A tryptophan sits in a loop almost at the C-terminus of the target, an Imm-5-like domain-containing protein from Erysipelotrichaceae. It shares the binding site with nonpolar helical side chains, an N-terminal loop and many lysines and arginines.

Target sequence: MAKLRKMLGDVNGQECMDMMHLIDTQSKETLAAWALSYVKEYYTKIYTSSCLNETMNMVKCCLEKEITVKELKPYLKTARDDVKTINDPVDVAASRAIATACAILQTPSNALGFLFYGAAATAYHEAGTEAEQAVYEEYGRNEFCRAYRSLKQVAIENEEHPVNIKWRC

Starting 70-residue minibinder: MSTKEQIYNVLKKFLKEHLGEDIEEEDYTLSQLQIMLVMAPEYAIDEGTKEFLKEALEEQGIDSKEVFGE

Predicted complex (target, then binder):
């Protein structure tokens, strides 16, 4: 049996490139707020935990200026470490997607990165873990399309402080 | 050695050392390893971690200035 990949999606695909271009127009705060809402809508229904829920709450507090990014960092670390206790590969993918999204204020490129884990979680949850690779590739394209439409609806025209990410890879 | 293998070797060392995470090359595509490499510098928030990543990149012949956006 082929081993399941930890991520789905193609960085060189049009869907990912469109997402990169849209992300580049937005501030890290807009991206973090968008991604928090996005994981709550699409990934927490696949898997979540008290650890992840607390981390998402702390991201919200950080966006509301109740805590600093420095104060957020221990929660981000705990969320990443907690993944090691999960055995189900679908739950691992969803957990990594949520934890990665929660770190956007620290790591703005995570605004693209979490979607690779989320695409895997969605594909395996909806199509199972024994589907053909072409099915998973289609789920990957569809997830980035869904994310693009979602971000586009809340994107701010002429953001004052857009991110400056080097997408060289 | 392939570009995929070079990037994998950097990420294997970095993620193990600084996040305690073990990864396997076959779990990822080249494009996925590339995005992981884009994310790596922002985890390197202190000078020691940054220097470790730079040395790992240089061992694989990858230009660290390109990765750090310098």
């Amino acid at each position: 049996m082929a081993k399941l990949r930890k991520m789905l999606g193609d960085v060189n695909g049009q869907e990912c490139m469109d997402m990169m271009h849209l992300i580049d127009t937005q501030s890290k705060e807009t991206l973090a707020a968008w991604a928090l809402s996005y994981v709550k809508e699409y990934y927490t229904k696949i898997y979540t935990s008290s650890c992840l829920n607390e981390t998402m709450n702390m991201v919200k507090c950080c966006l509301e200026k109740e805590i600093t990014v420095k104060e957020l960092k221990p929660y981000l670390k705990t969320a990443r470490d907690d993944v090691k206790t999960i055995n189900d590969p679908v739950d691992v993918a969803a957990s990594r997607a949520i934890a990665t999204a929660c770190a956007i204020l620290q790591t703005p490129s995570n605004a693209l990165g979490f979607l690779f884990y989320g695409a895997a979680a969605t594909a395996y949850h909806e199509a199972g873990t024994e589907a053909e690779q072409a099915v998973y590739e289609e789920y990957g394209r569809n997830e980035f399309c869904r994310a693009y439409r979602s971000l586009k609806q809340v994107a701010i025209e002429n953001e004052e402080h857009p991110v400056n990410i080097k997408w060289r890879c | 050695m392939s570009t995929k293998e070079q990037i994998y070797n950097v990420l294997k060392k970095f993620l193990k050392e600084h996040l305690g995470e073990d990864i396997e090359e076959e779990d990822y595509t080249l494009s996925q390893l590339q995005i992981m490499l884009v994310m790596a510098p922002e985890y390197a928030i202190d000078e020691g971690t940054k220097e470790f990543l730079k040395e790992a990149l240089e061992e694989q012949g990858i230009d660290s200035k390109e990765v750090f956006g310098e």

The binder lays its second helix across the site, and the preceding loop meets the target's N-terminal loop. All structures are modelled, and every effect on binding comes from computation, with nothing measured. Each round makes one mutation in the running best, initially the starting design.

Round 1 is L37I, in helix 2, and the predicted effect is negative. The binder's Leu37 only grazes the target's Arg168, yet with isoleucine the complex cannot be modelled reliably. So marginal a contact explains little; a β-branched side chain may suit the helix less well.

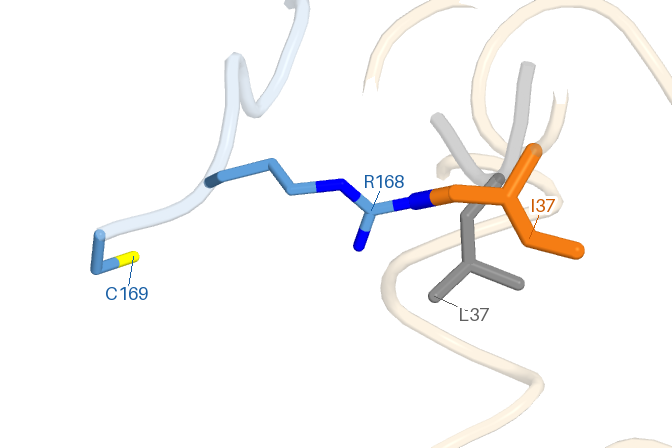
L37I near the target's Arg168 and Cys169, with the old side chain gray, the new one orange and target residues blue. Dashes in these pictures mark polar contacts in a single prediction; the discussion ignores those that don't recur across predictions.

Round 2, G20Y, has a negative predicted effect. The binder's Gly20, just past helix 1, makes a backbone hydrogen bond to the target's Lys84, while the tyrosine variant has no dependable placement. Glycine may allow a turn or close approach that a bulky residue cannot.

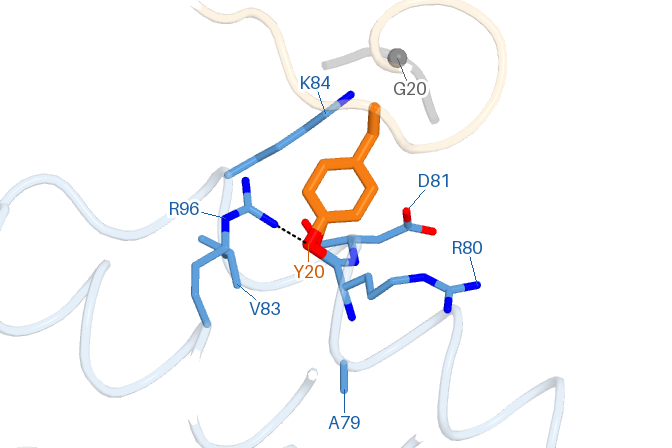
G20Y with the target's Arg80, Asp81, Lys84 and Arg96.

For T29V, in round 3, the predicted effect is negative. Thr29, in the binder's loop before helix 2, rests against the target's Arg5; with valine, the binding mode is uncertain. The side chains are similar in shape, which suggests that the hydroxyl matters.

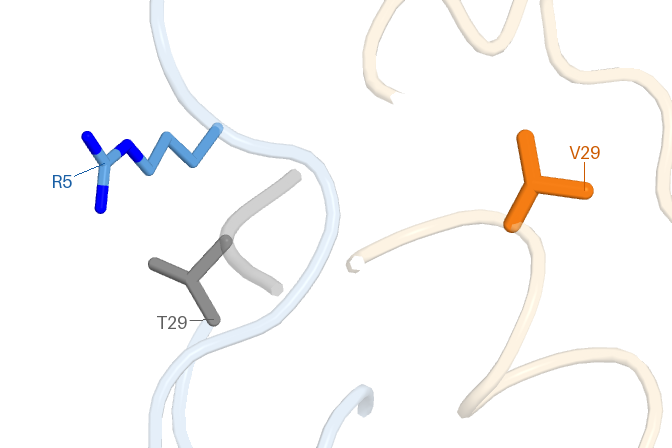
T29V, overlaid on the earlier pose, beside the target's Arg5.

Round 4 tries T29W, with a negative predicted effect. The threonine's contact with the target's Arg5 gives way to an unresolved arrangement. Both valine and tryptophan remove a small polar group, perhaps one that helps start the binder's helix.

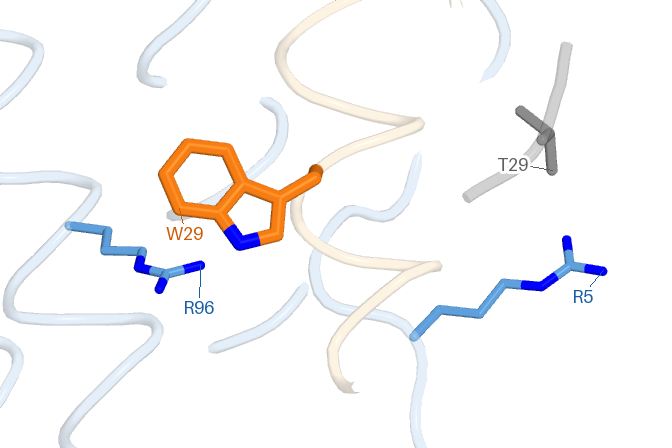
T29W, overlaid on the earlier pose, with the target's Arg5 and Arg96.

M36I, in round 5, is predicted to be neutral. Either side chain reaches from helix 2 to the target's Met7, and the variant also brings the binder's Leu19 against the target's Arg80. Nonpolar contact seems sufficient here, whichever shape supplies it. Methionine stays.

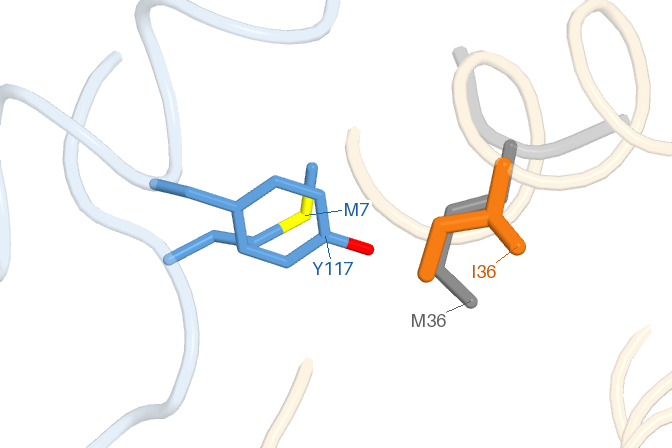
M36I with the target's Met7 and Tyr117.

Round 6 introduces S31K, and the predicted effect is negative. Ser31, early in the binder's helix 2, touches the target's Val11; the lysine variant finds no reliable position. A positive charge may be unwelcome beside a nonpolar residue in an already basic site.

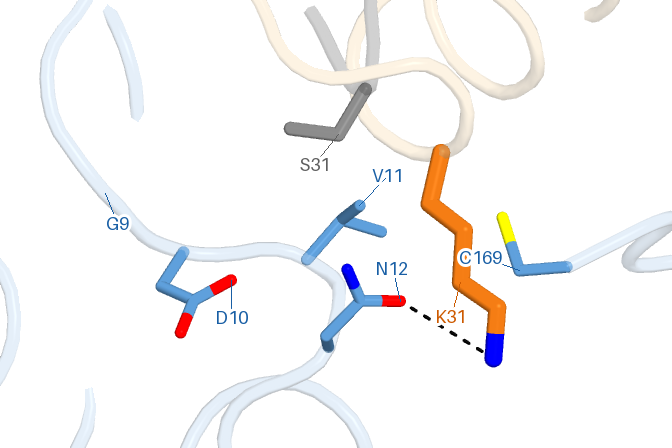
S31K beside the target's Asp10, Val11 and Asn12.

In round 7, D46E has a large positive predicted effect. Asp46, late in the binder's helix 2, has no lasting target contact, but glutamate forms a salt bridge with the target's Lys73 and lies against its Gln106. The extra methylene probably brings the charge within reach. Elsewhere, the binder's Leu19 and Glu21 meet the target's Arg80 and Lys84, respectively, and the binder's Glu42 hydrogen-bonds to the target's Ser109, while Ser31 of the binder leaves the target's Val11. This variant becomes the running best.

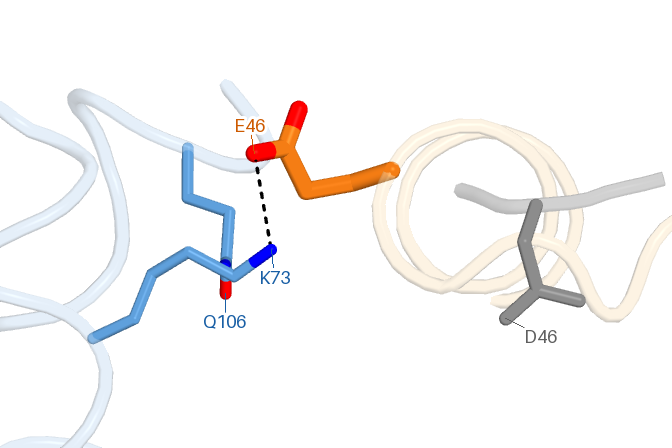
D46E with the target's Lys73 and Gln106, the old binder overlaid on the new pose.

Round 8 makes Y28L, whose predicted effect is strongly negative. The binder's loop residue Tyr28 lies against the target's Lys6 and Met7 and makes a backbone hydrogen bond to its Arg5. Leucine leaves the docking uncertain, perhaps because it lacks a flat ring to seat against this loop.

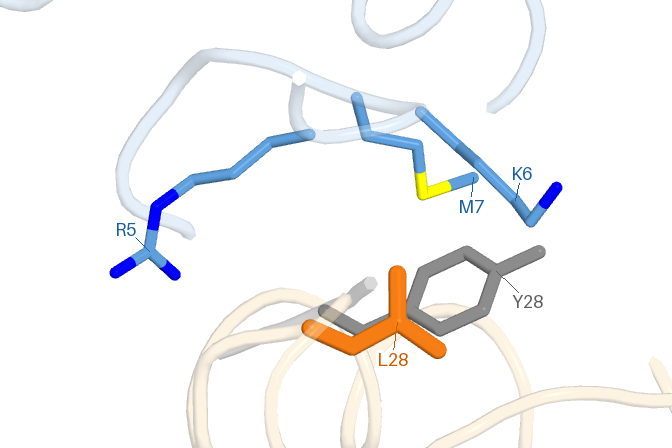
Y28L with the target's Arg5, Lys6 and Met7.

The predicted effect of E47K, in round 9, is negative. Glu47 on the binder's helix 2 forms a salt bridge with the target's Lys73, whereas lysine merely brushes the target's Gln106. Reversing the charge removes an attraction and probably adds repulsion.

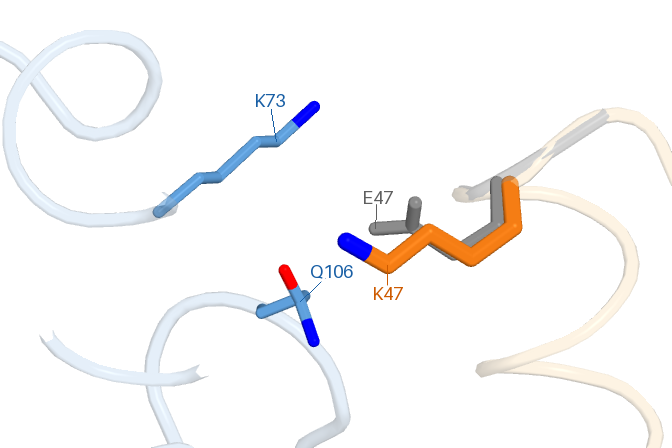
E47K with the target's Lys73 and Gln106.

Round 10, Q32W, gives a large negative predicted effect. From helix 2, the binder's Gln32 hydrogen-bonds to the target backbone at Met7 and Gly9 and nestles against Met7 and Phe116. No trustworthy complex emerges with tryptophan, which likely crowds this spot and cannot replace the amide's paired donor and acceptor.

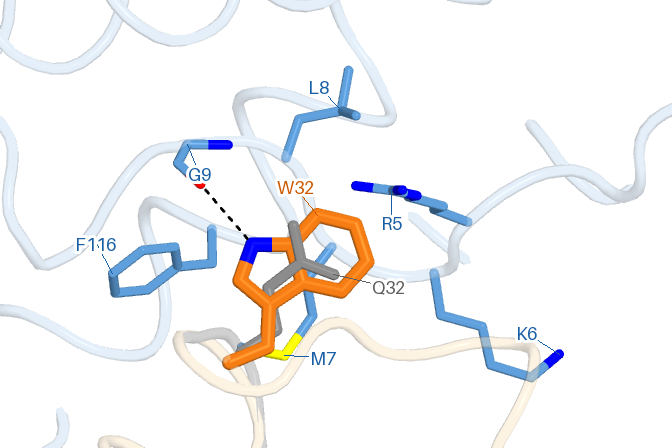
Q32W among the target's Met7, Leu8, Gly9 and Phe116.

With Y28M in round 11, the predicted effect is strongly negative. Where the binder's tyrosine engages the target's Arg5, Lys6 and Met7, methionine yields no dependable model. Neither a branched nor a flexible nonpolar chain substitutes, pointing to a need for the ring or its hydroxyl.

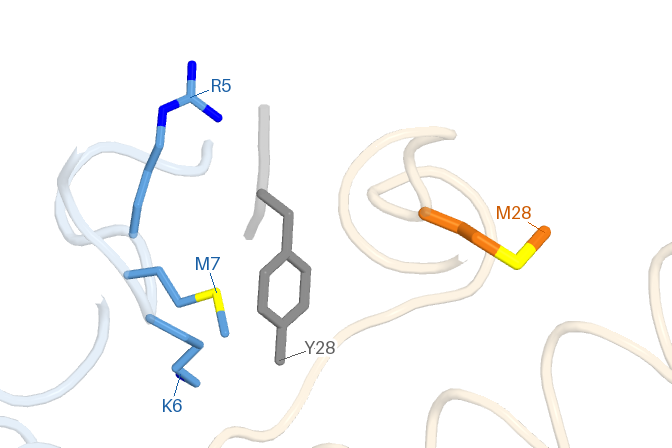
Y28M, overlaid on the earlier pose, with the target's Arg5, Lys6 and Met7.

Round 12 brings E26D, and the predicted effect is positive. The binder's loop residue Glu26 makes a backbone hydrogen bond to the target's Arg5; aspartate instead sits against the target's Lys3. The shorter side chain may hold its negative charge more usefully near that lysine. Asp26 joins Glu46 in the running best.

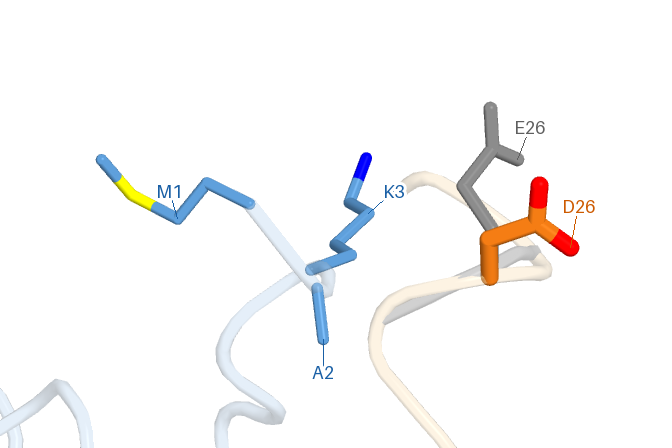
E26D with the target's Met1, Ala2 and Lys3.

P41A, in round 13, has a positive predicted effect. Neither residue makes steady target contact, but proline disrupts backbone hydrogen bonding, so alanine plausibly makes helix 2 more regular. Farther along it, the binder's Tyr43 gains contact with the target's Gln106 and Thr107, and the binder's Glu46 settles against the target's Lys73. Meanwhile the binder's Thr29 leaves the target's Arg5, and the binder's Ser31 loses hydrogen bonds to the target's Asp10 and Val11 backbone. Ala41 is carried forward.

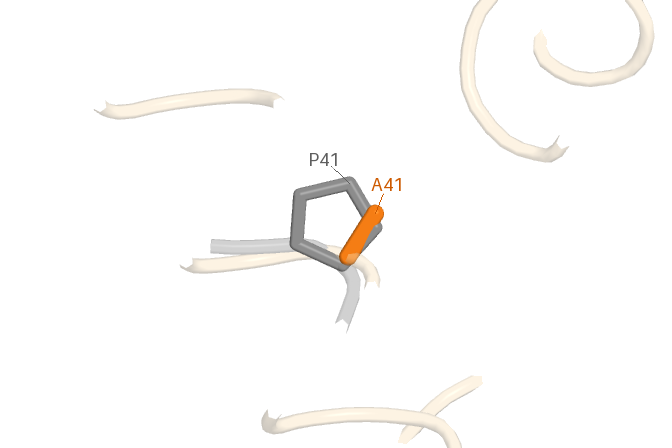
P41A, with no target residue close enough to draw.

Round 14 tests S31M, for a neutral predicted effect. The binder's serine now touches the target's Val11 and hydrogen-bonds to its Asn12; methionine contacts both and reaches Cys169, but without that bond. The binder's Glu42 gains the target's Pro108, while its Met39 and Glu46 lose packing with the target's Asn110 and Lys73, respectively. Since a long side chain fits, lysine's earlier problem was probably its charge. Serine stays.

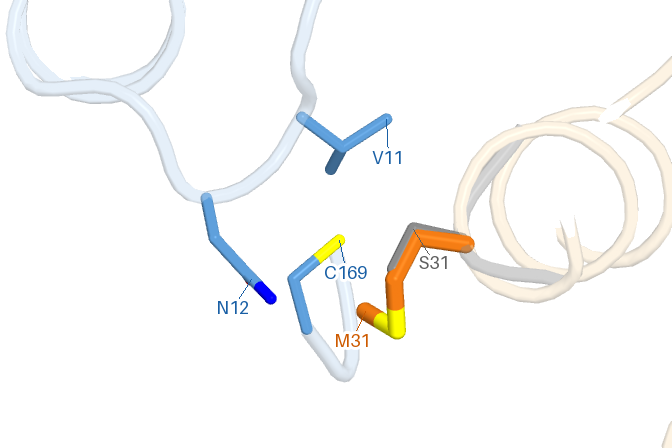
S31M with the target's Val11, Asn12 and Cys169.

For E24Q, in round 15, the predicted effect is negligible. The binder's loop residue Glu24 only skims the target's Lys3, and glutamine has no persistent contact. This peripheral charge seems to contribute little, and the running best is unchanged.

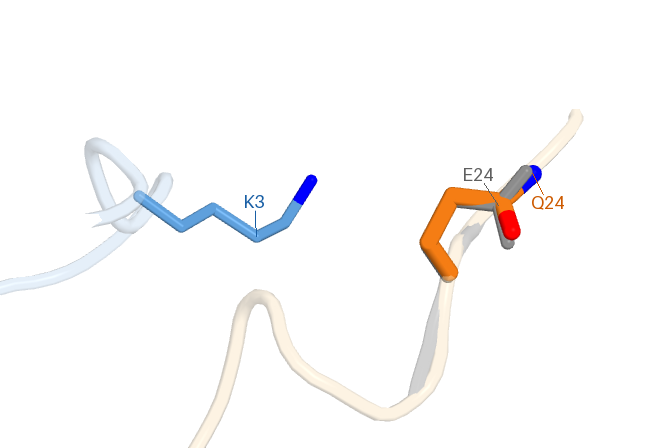
E24Q near the target's Lys3.

Round 16 is E21D, predicted to be neutral. In the binder's loop, Glu21 forms a salt bridge with the target's Arg96, and aspartate pairs with both Arg96 and Lys84. The added bridge brings no clear gain, so either acid appears adequate. Glutamate remains.

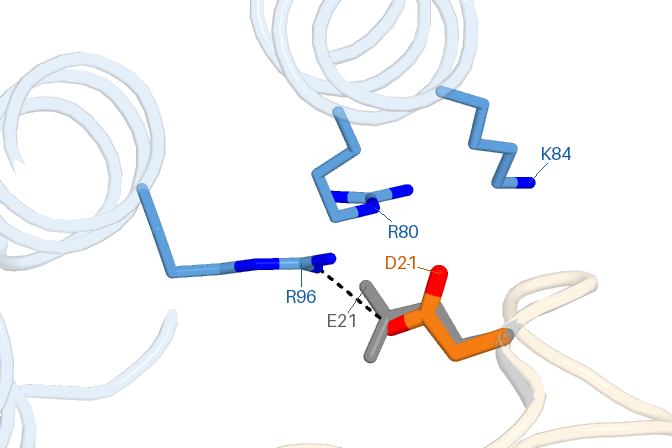
E21D with the target's Arg80, Lys84 and Arg96.

E55K, in round 17, has essentially no predicted effect and is not kept. This position in the binder's helix 3 makes no steady target contact with either residue, which probably explains why charge reversal is tolerated here, unlike at position 47.

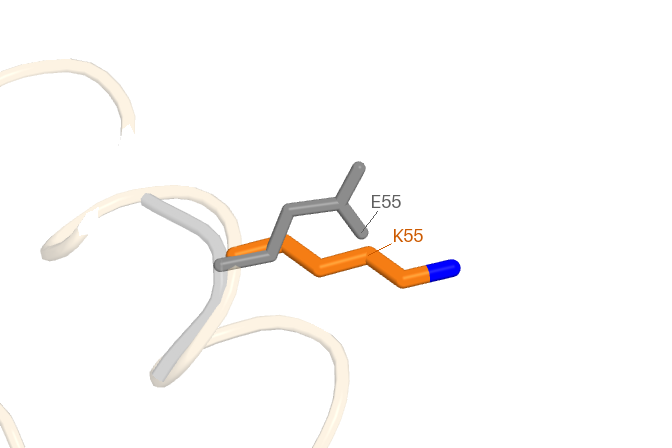
E55K, with no target residue near enough to show.

In round 18, the predicted effect of I35L is neutral. Ile35 on the binder's helix 2 contacts the target's Val11 and Leu112, and leucine adds Phe116 and Trp167. However, the binder's Leu19 loses its backbone hydrogen bond to the target's Lys84, and the binder's Gln32 and Met39 part from the target's Phe116 and Ser109, respectively. Gains and losses may cancel, and isoleucine stays.

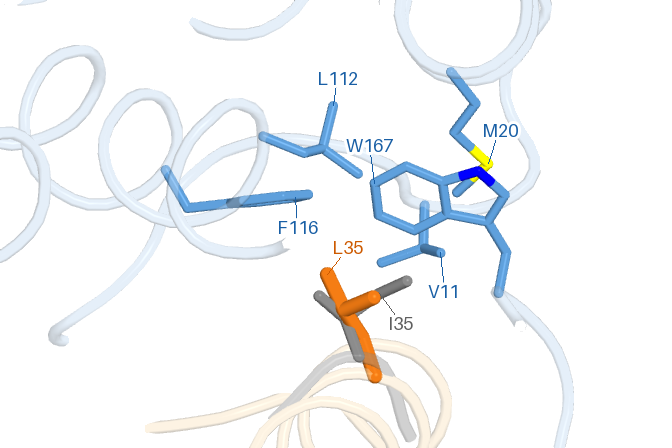
I35L among the target's Val11, Leu112, Phe116 and Trp167.

The best design overall carries D46E, E26D and P41A. Its predicted binding is far better than the start's, and its interface is modelled with confidence.

Final sequence: MSTKEQIYNVLKKFLKEHLGEDIEEDDYTLSQLQIMLVMAAEYAIEEGTKEFLKEALEEQGIDSKEVFGE

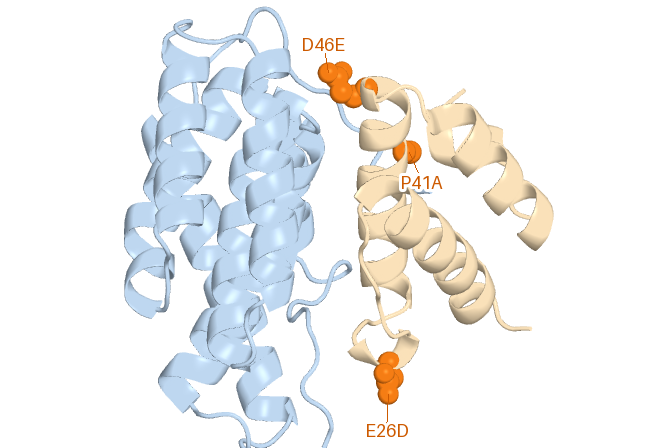
The final complex, target pale blue and binder pale orange, with side chains that differ from the start as orange spheres.

For this target, the predictions favor a helix with a nonpolar middle, flanked by acids that reach basic residues. The binder's Ile35, Met36, Val38 and Met39 cover the target's Met7, Val11, Leu112, Gly113 and Trp167, with leucine tolerated at 35 and isoleucine at 36. Toward the helix's end, the binder's Glu42 and Tyr43 meet the target's Gln106 to Ser109 stretch, and glutamates at 46 and 47 pair with the target's Lys73. In the binder's loop, the predictions favor aspartate at 26, alongside Asp27, for the target's Lys3, and either acid at 21 for its Arg96.

The binder's Tyr28 and Gln32 appear least replaceable, supplying an aromatic ring and a hydrogen-bonding amide to the target's N-terminal loop. The predictions also favor keeping the binder's Gly20, Thr29 and Leu37, and placing alanine instead of proline at 41. They argue against lysine at 31 or 47, bulky rings at 20, 29 or 32, and aliphatic replacements at 28. Extra contacts alone, as at 21, 31 and 35, bring no clear predicted gain.